Reading mutations in a minibinder against phenoxybenzoate dioxygenase

The target is phenoxybenzoate dioxygenase subunit beta from Marinomonas aquimarina.

Target sequence: MHGLKVGDRLQSKLPQNHFLLKNPRASALLMAAGIGVTPLIPMAQMLAKSGADFELHYSAKNPSQAPFYNTLKQAPFADKVTFHFSQEQGTRADIKAILESLPDKRELYVCGPSDYINHVLDTARSLGWPEVKLHREFFAAPRSPEMDSAPREAFQVKLASTGEVFDVPAGLSITEALEMNGIDIPISCEEGWCGTCLTRLLEGVPDHRDTFLSNDERAANNLIMPCCSRARSECLVLDI

Starting binder: MSLEEQIEEEEALSQRIIEEVQLPALRRSIEEEVQLVKNAFQDALAPGDEDFYPVYLRMLREQREEMMAEYLAQDRRLRQ

In silico complex, binder last:
């Protein structure tokens, strides 16, 4: 299998990005949590190259769990980067204080887990930030061919706790298949509206059939309602 | 050695690690993380514009030395 390369001479191909700077000369605030920092790094380099006024605030648990921490410490824009390590500070970054410290309501780019994004955006809105200046990309599982594939009639479920793998045949729900193998998941309605069976999804691509999760929660690909939802991948890894 | 050549070497080293990982789920995870970095820089790495090369090279090295090494260690543990 040939790996993907940056062109033969580092030549770029046409982009496939969803999350871009609108104006590299405009003042900006970049807010990142965890691996969400990845798309913001080239944005920061572009802002630095153009001489724009910007800050990058990067939240993570600790330095050893902060992707690209050493790269950011050594970047030419390192003096624009502020790290917020929740284990070292004993608390999460004070988003309101960060936003209030700015001289204006500049372009805001936020990327990370859904809770982090929502907190940043809700705080900015409460301080009067116009929607046109709020730009977000939540961290979803990287796209794979399976996200565009048809739903499967049968698939497998793997339990994270034991590593055991169970078949989910056509005609049985995930909960029914697991129950037949002695694995109980809380259920009530079994029709996807009550939320009782909600389970963390660690790996795989679900076919969401519930009416409980929001569109953003479904896109985050880290939750599933196994009483009604199925799979587009061969296997789903559930946090059971 | 030029920055371009150093980047090509790092990409080759990363590919060798990907091919060494035996468990399919871990290999897929590494491939997705490598693709995230490549996608982030797709527009920034224009021919003749070397401003982004040093930061990209550092990201490739850090990804290989820290993140991918952890996947390889986990692969070996789980296969015992």
């Amino acid at each position: 299998m040939h790996g993907l390369k940056v062109g033969d001479r580092l030549q770029s191909k046409l982009p496939q990005n969803h999350f871009l700077l609108k104006n590299p000369r405009a003042s900006a605030l970049l807010m990142a949590a965890g691996i969400g920092v990845t798309p913001l790094i080239p944005m920061a380099q572009m802002l630095a190259k153009s001489g724009a006024d910007f800050e990058l605030h990067y939240s993570a648990k600790n330095p050893s769990q902060a992707p690209f921490y050493n790269t950011l410490k050594q970047a030419p824009f390192a003096d624009k980067v502020t790290f917020h390590f929740s284990q070292e500070q004993g608390t999460r970054a004070d988003i309101k204080a960060i936003l209030e410290s700015l001289p204006d309501k500049r372009e805001l780019y936020v990327c990370g887990p859904s809770d982090y994004i929502n907190h940043v955006l809700d705080t900015a809105r409460s301080l009067g930030w116009p929607e046109v200046k709020l730009h977000r990309e939540f961290f979803a599982a990287p796209r794979s061919p399976e996200m565009d594939s048809a739903p499967r009639e049968a698939f497998q479920v793997k339990l994270a706790s034991t590593g055991e793998v169970f078949d989910v045949p056509a005609g049985l729900s995930i909960t029914e298949a697991l129950e037949m193998n002695g694995i109980d998941i809380p259920i009530s309605c079994e029709e996807g509206w009550c939320g009782t069976c909600l389970t963390r999804l660690l790996e795989g691509v679900p076919d969401h059939r519930d009416t409980f999760l929001s569109n953003d929660e479904r896109a985050a690909n880290n939750l599933i309602m196994p009483c009604c939802s199925r799979a587009r991948s061969e296997c789903l890894v559930l946090d059971i | 050695m030029s920055l371009e050549e150093q980047i090509e070497e790092e990409e080759a080293l990363s590919q060798r690690i990907i091919e060494e990982v035996q468990l399919p789920a871990l290999r897929r995870s590494i491939e997705e993380e490598v693709q995230l970095v490549k996608n982030a820089f797709q527009d920034a790495l224009a021919p003749g514009d070397e401003d982004f090369y040093p930061v990209y090279l550092r990201m490739l090295r850090e990804q290989r030395e820290e993140m991918m090494a952890e996947y390889l260690a986990q692969d070996r543990r789980l296969r015992q």

Every structure and every statement about binding here comes from computation, with nothing measured in the laboratory.

1. With the starting binder as the reference, what do E32D and F52L do? Glu32, in the binder's second helix, has no stable contact, while Phe52, in its third, lies against target Pro42, Gln45 and Met46. Prediction: The mutant ranks worse. Leu52 keeps Pro42 and Gln45 but loses Met46, Asp32 only grazes the target, and the binder shifts. Leucine may underfill this nonpolar patch, though either mutation could be responsible.

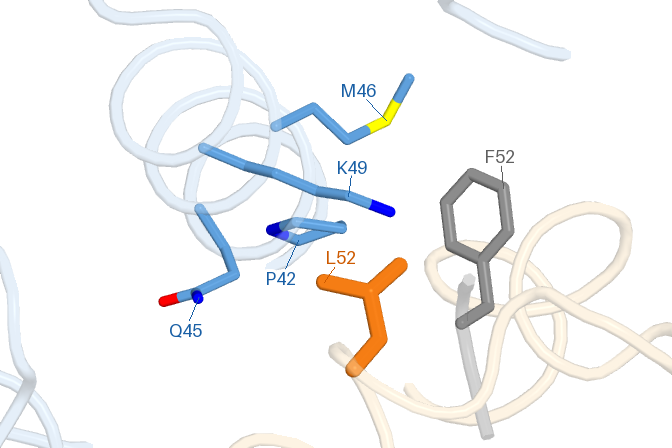
F52L beside target Pro42, Gln45 and Met46, with the old side chain gray, the new one orange and target residues blue. These views use one predicted model apiece and draw its polar contacts as dashes; the text counts only contacts that most of the models share.

2. What about L45F with E66V? Binder Leu45 has no steady partner, and Glu66, in the third helix, hydrogen-bonds to target Asn70. Prediction: The ranking hardly moves, and the reference stays. Neither new side chain holds a contact in the shifted pose, so the bond to Asn70 seems dispensable.

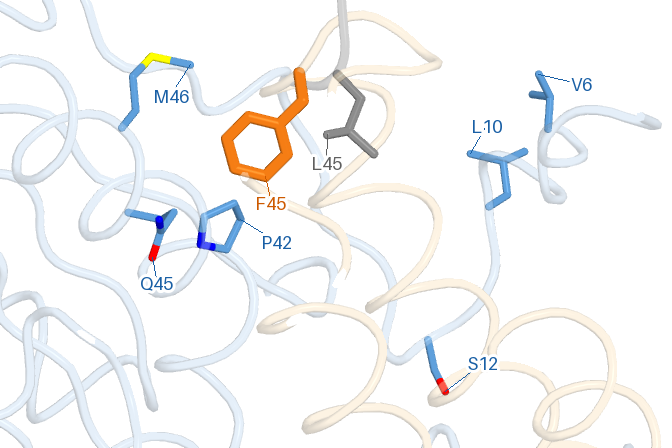
L45F with target Val6, Leu10, Pro42 and Met46.

3. Can the second helix take two tyrosines, K38Y and A44Y? Neither original residue touches the target consistently. Prediction: The mutant scores far below the reference and has no reliable placement. A large ring replacing alanine might crowd the interface, but that is a guess.

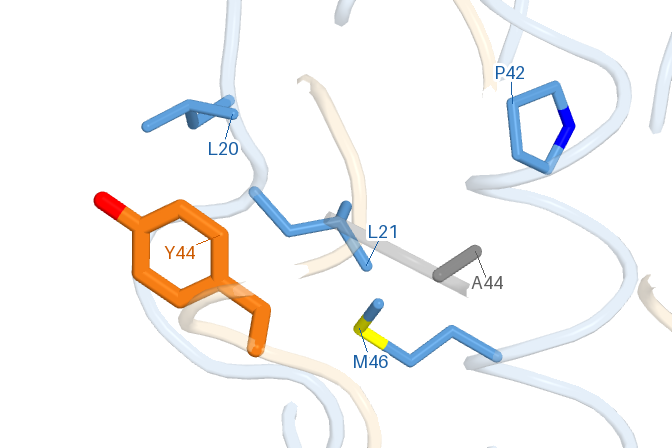
A44Y overlaid on the reference pose, with target Leu20, Leu21, Pro42 and Met46.

4. How do L23S and E31M fare? Binder Leu23, in a loop, and Glu31, in the second helix, both lack regular contacts. Prediction: The mutant ranks better and becomes the reference. It docks differently, yet neither new residue gains a lasting partner, so their contacts do not explain the improvement.

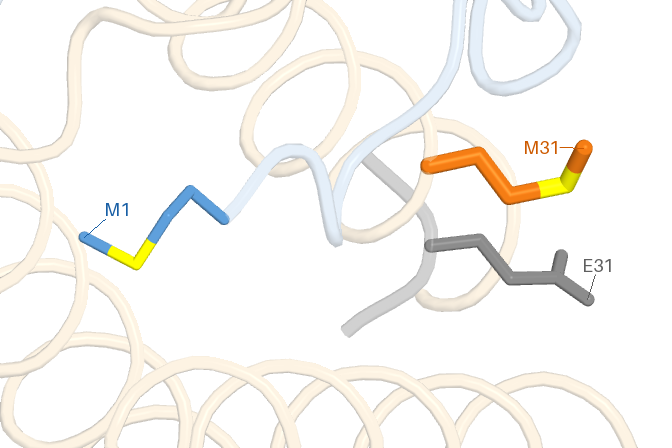
E31M with target Met1.

5. What follows from L36A, N39D and D51E? In the binder's second helix, Leu36 rests on target Phe139 and Asn39 is unengaged. Asp51, in the third, forms a salt bridge with target Lys49. Prediction: Predicted affinity decreases sharply. In a different pose, Ala36 meets target Phe19, Asp39 takes over Lys49, and Glu51 has no partner. The replacement salt bridge apparently cannot make up for the lost arrangement.

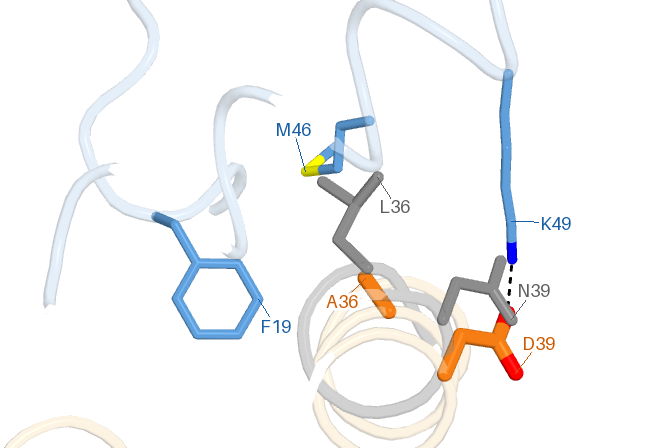
L36A and N39D with target Phe19, Met46 and Lys49, the earlier binder overlaid on the new pose.

6. Do E4D and R77L matter? Glu4 and Arg77 lie near opposite ends of the binder, without steady target contacts. Prediction: The mutant ranks far worse, and its position is uncertain. No lost contact accounts for this.

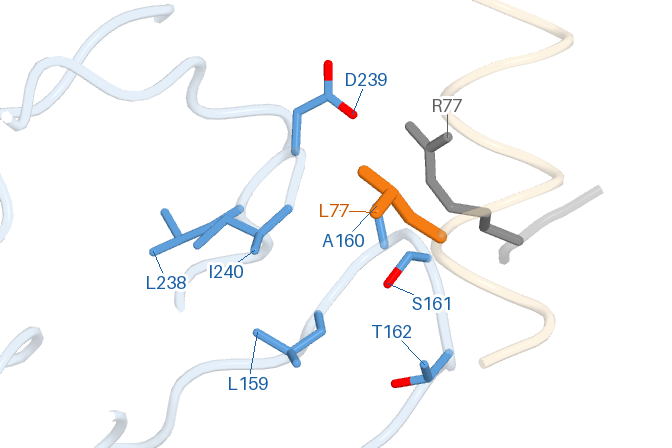
R77L overlaid on the reference pose, with target Leu238, Asp239 and Ile240.

7. What happens with E62F and Q80R? Binder Glu62, in the third helix, lies against target Phe68 and Asn70 and hydrogen-bonds to Thr71 and the backbone of Tyr69, Asn70 and Thr71. The terminal Gln80 is free. Prediction: The pair is predicted to destabilize the complex greatly, leaving no dependable pose. Phenylalanine cannot accept those hydrogen bonds, making it the likelier cause.

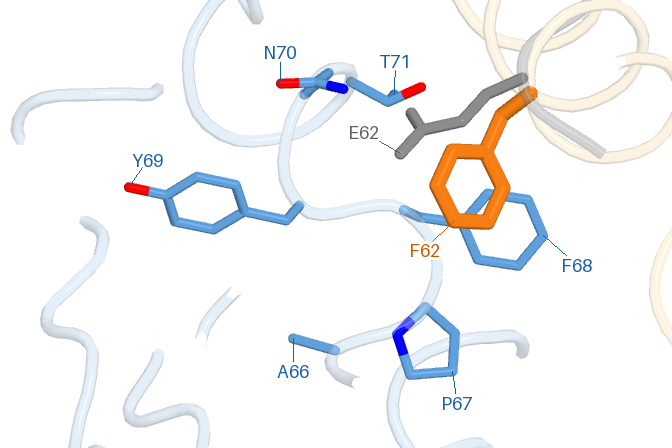
E62F overlaid on the reference pose, with target Phe68, Tyr69, Asn70 and Thr71.

8. How does the binder respond to S23A, D51E and Y53G? Of the original residues, only Asp51 engages the target, at Lys49. Prediction: It scores far below the reference, with no clear docking. Glutamate keeps the charge but lengthens the reach, and glycine may loosen the third helix. Either could contribute.

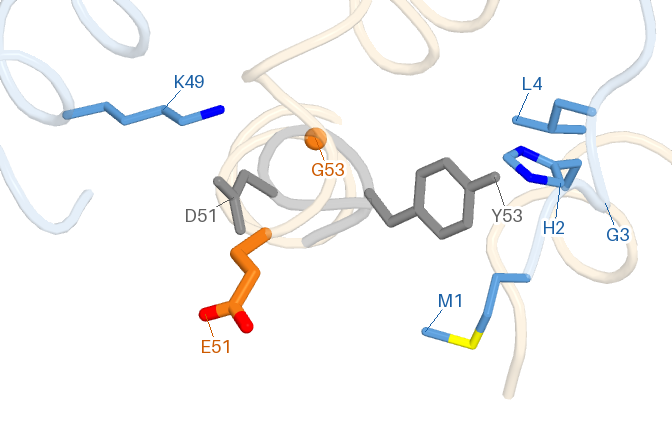
D51E and Y53G overlaid on the reference pose, with target Leu4 and Lys49.

9. What do V55N and R58K do to the third helix? Binder Val55 touches target Gln45, while Arg58 lies along target Thr71 and Gln74 and hydrogen-bonds to both. Prediction: Predicted affinity decreases steeply, and no trustworthy pose emerges. Asparagine gives up a nonpolar surface and lysine offers fewer hydrogen-bonding options than arginine, so both are plausible causes.

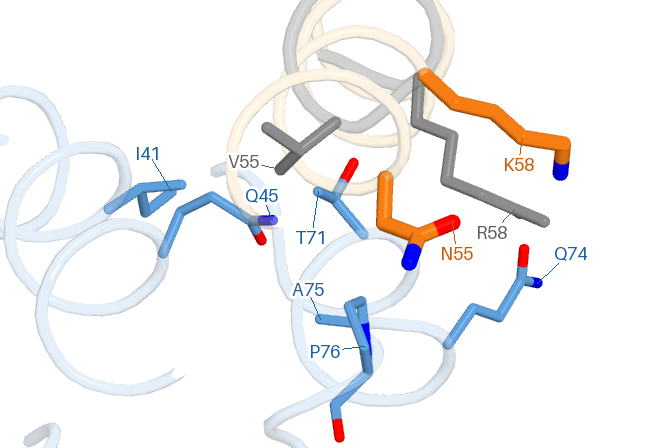
V55N and R58K overlaid on the reference pose, with target Gln45, Thr71 and Gln74.

10. What if E4R accompanies L36A and D51E? Binder Glu4 has no partner, Leu36 meets target Phe139, and Asp51 pairs with target Lys49. Prediction: This mutant ranks far worse and cannot be placed reliably. Every mutant carrying D51E fares badly, which suggests that length matters alongside charge, although the mutation never appears alone.

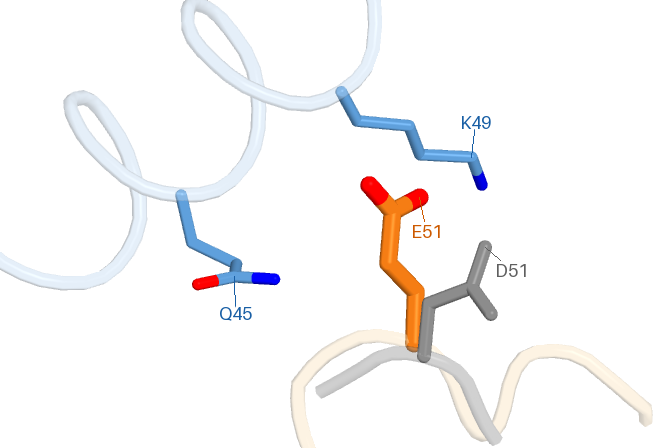
D51E overlaid on the reference pose, with target Gln45 and Lys49.

11. Where do E62N and R77T lead? Binder Glu62 bonds to the target stretch from Tyr69 to Thr71, and Arg77 is unengaged. Prediction: The mutant scores far below the reference. It docks differently, with Asn62 bonding to the backbone of target Trp193 and Thr77 free. Like phenylalanine, asparagine lacks the carboxylate that this stretch probably favors, though losing Arg77 may also matter.

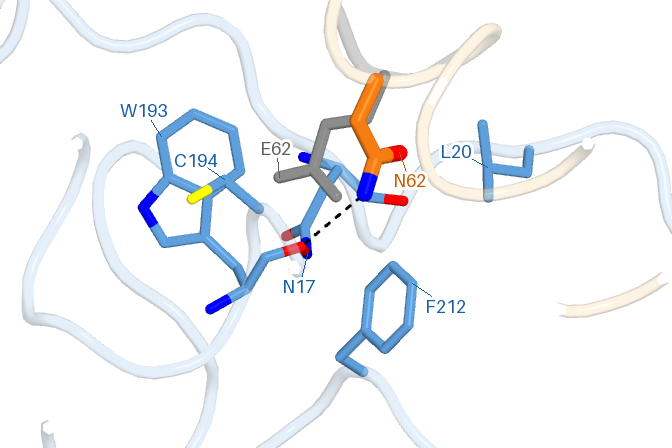
E62N with target Trp193, Cys194 and Phe212, the earlier binder overlaid on the new pose.

12. What about Y56P, R58Q and E70R, all in the third helix? Binder Arg58 holds target Thr71 and Gln74, while Tyr56 and Glu70 have no steady contacts. Prediction: The mutant ranks worse. Gln58 keeps Thr71 but loses Gln74, and Arg70 brushes the target. As the pose shifts, binder Arg28 gains a salt bridge to target Glu217, but binder Phe41 and Phe52 leave target Pro42. Proline may distort the helix enough to outweigh the gain.

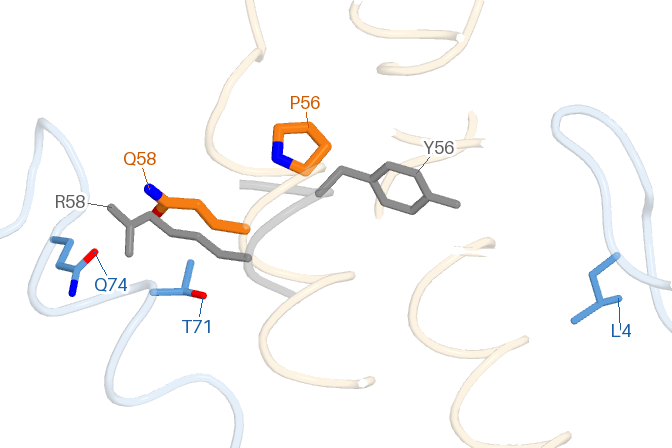
R58Q and Y56P with target Leu4, Thr71 and Gln74.

13. How do S23G, F52L and E70Q combine? Binder Phe52 covers target Pro42, Gln45 and Met46, and the other two are unpartnered. Prediction: They are predicted to destabilize the complex severely, and the pose is unresolved. This second setback involving Leu52 supports keeping the aromatic ring, without isolating its effect.

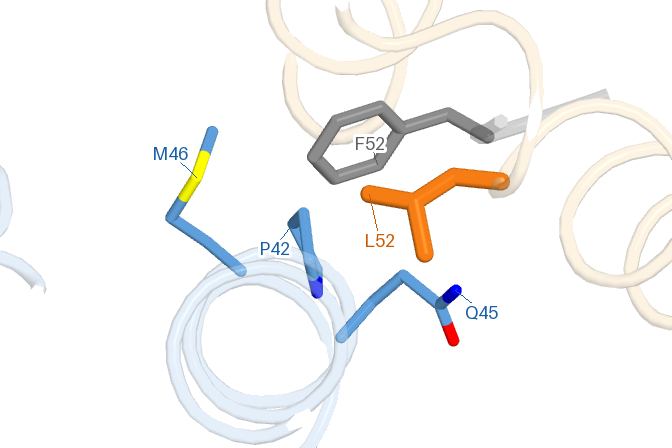
F52L overlaid on the reference pose, with target Pro42, Gln45 and Met46.

14. What is the effect of E4K and L26H? Neither Glu4, in the binder's first helix, nor Leu26, in its second, touches the target steadily. Prediction: The mutant ranks far worse, with no convincing placement. Contacts offer no explanation, though histidine might disturb the binder's own packing.

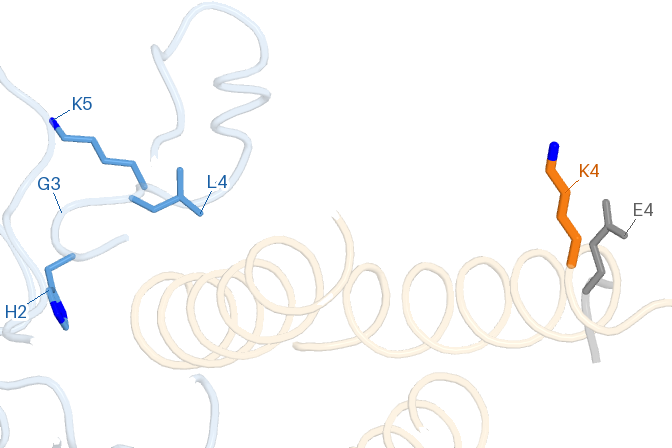
E4K with target His2, Gly3, Leu4 and Lys5.

15. What do L36I, K38L and E70K bring? Binder Leu36 rests on target Phe139, while Lys38 and Glu70 lack steady partners. Prediction: Predicted affinity increases, making this the reference. Ile36 nestles among target Thr38, Phe139 and Trp193, whereas Leu38 and Lys70 make only glancing contact. With a shift in pose, binder Arg28 reaches target Phe212 and Glu217, and binder Ser29 bonds to the backbone of target Cys194. The broader interface probably helps. These Arg28 and Ser29 contacts also appear with E70R, hinting that positive charge at 70 encourages the shift.

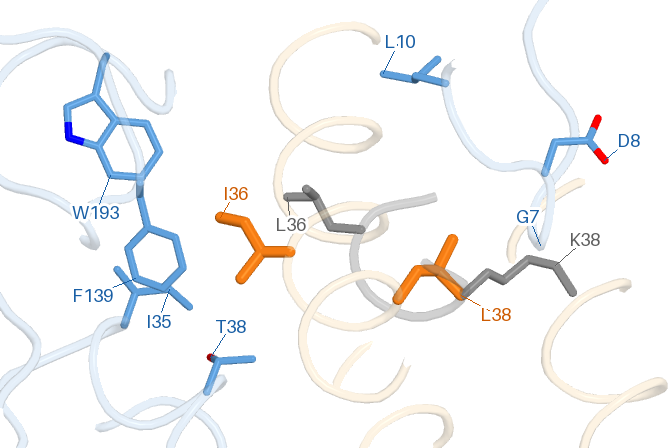
L36I and K38L with target Gly7, Thr38, Phe139 and Trp193.

16. What happens with E11Q and I36E? Glu11, in the binder's first helix, is free, and Ile36 contacts target Thr38, Phe139 and Trp193. Prediction: The mutant ranks about level, so the reference stays. Gln11 remains free and Glu36 only skims Thr38. Binder Ser29 loses backbone partners, while binder Glu62 and Gln63 gain contacts with target Phe68. Those gains may compensate, or the packing at 36 may matter less than it appears.

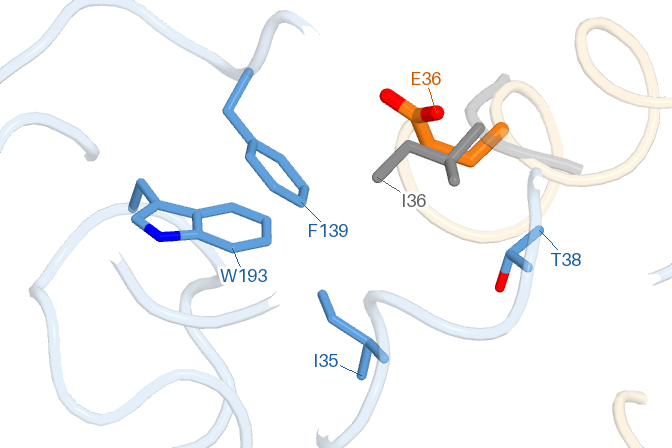
I36E with target Ile35, Thr38, Phe139 and Trp193.

17. How do E32I and E33K fare in the second helix? Binder Glu32 now lies against target Trp193, and Glu33 hydrogen-bonds to target Thr196. Prediction: The mutant scores above the reference and replaces it. Ile32 touches both Trp193 and target Phe212, Lys33 still bonds to Thr196, and binder Val37 gains target Thr38. A nonpolar side chain plausibly suits these aromatic rings better than a carboxylate, though Lys33 may share the credit.

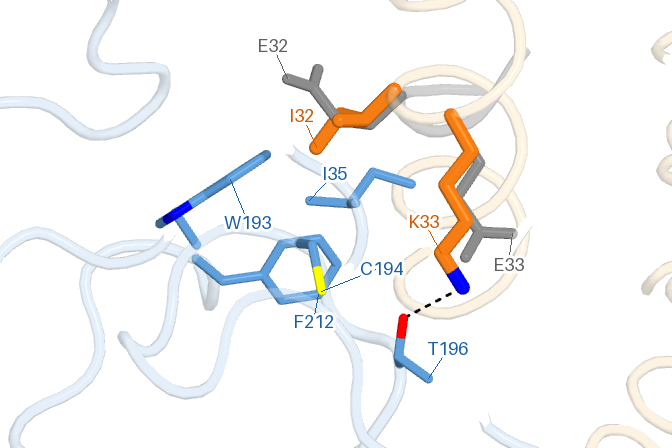
E32I and E33K with target Trp193, Thr196 and Phe212.

The best design carries L23S, E31M, E32I, E33K, L36I, K38L and E70K. It ranks far better than the start, and its interface is predicted with confidence.

Final binder: MSLEEQIEEEEALSQRIIEEVQSPALRRSIMIKVQIVLNAFQDALAPGDEDFYPVYLRMLREQREEMMAKYLAQDRRLRQ

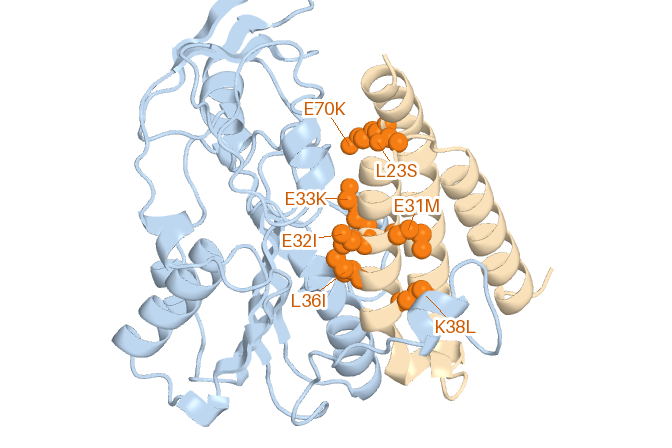
The final complex, with the target pale blue, the binder pale orange and side chains that differ from the start as orange spheres.

The predictions favor keeping the binder's third helix anchored: a short acid at 51 for target Lys49, an aromatic ring at 52 over Pro42 and Met46, valine at 55 against Gln45, arginine at 58 for Thr71 and Gln74, and glutamate at 62 for the backbone from Tyr69 to Thr71. Further along, binder Lys70 bonds to the backbone of target Ser64, and binder Arg77 pairs with target Asp239.

On the second helix, they favor a nonpolar side chain at 32 against target Trp193 and Phe212, with arginine at 28 for Glu217 and hydrogen-bonding residues at 29 and 33 for Cys194 to Thr196. Isoleucine at 36 fits beside target Phe139, although glutamate is tolerated.

They disfavor altering the third-helix anchors even conservatively, putting proline or glycine in that helix, and adding tyrosines at 38 and 44 together. Because every mutant combines mutations, these preferences for individual positions remain inferences.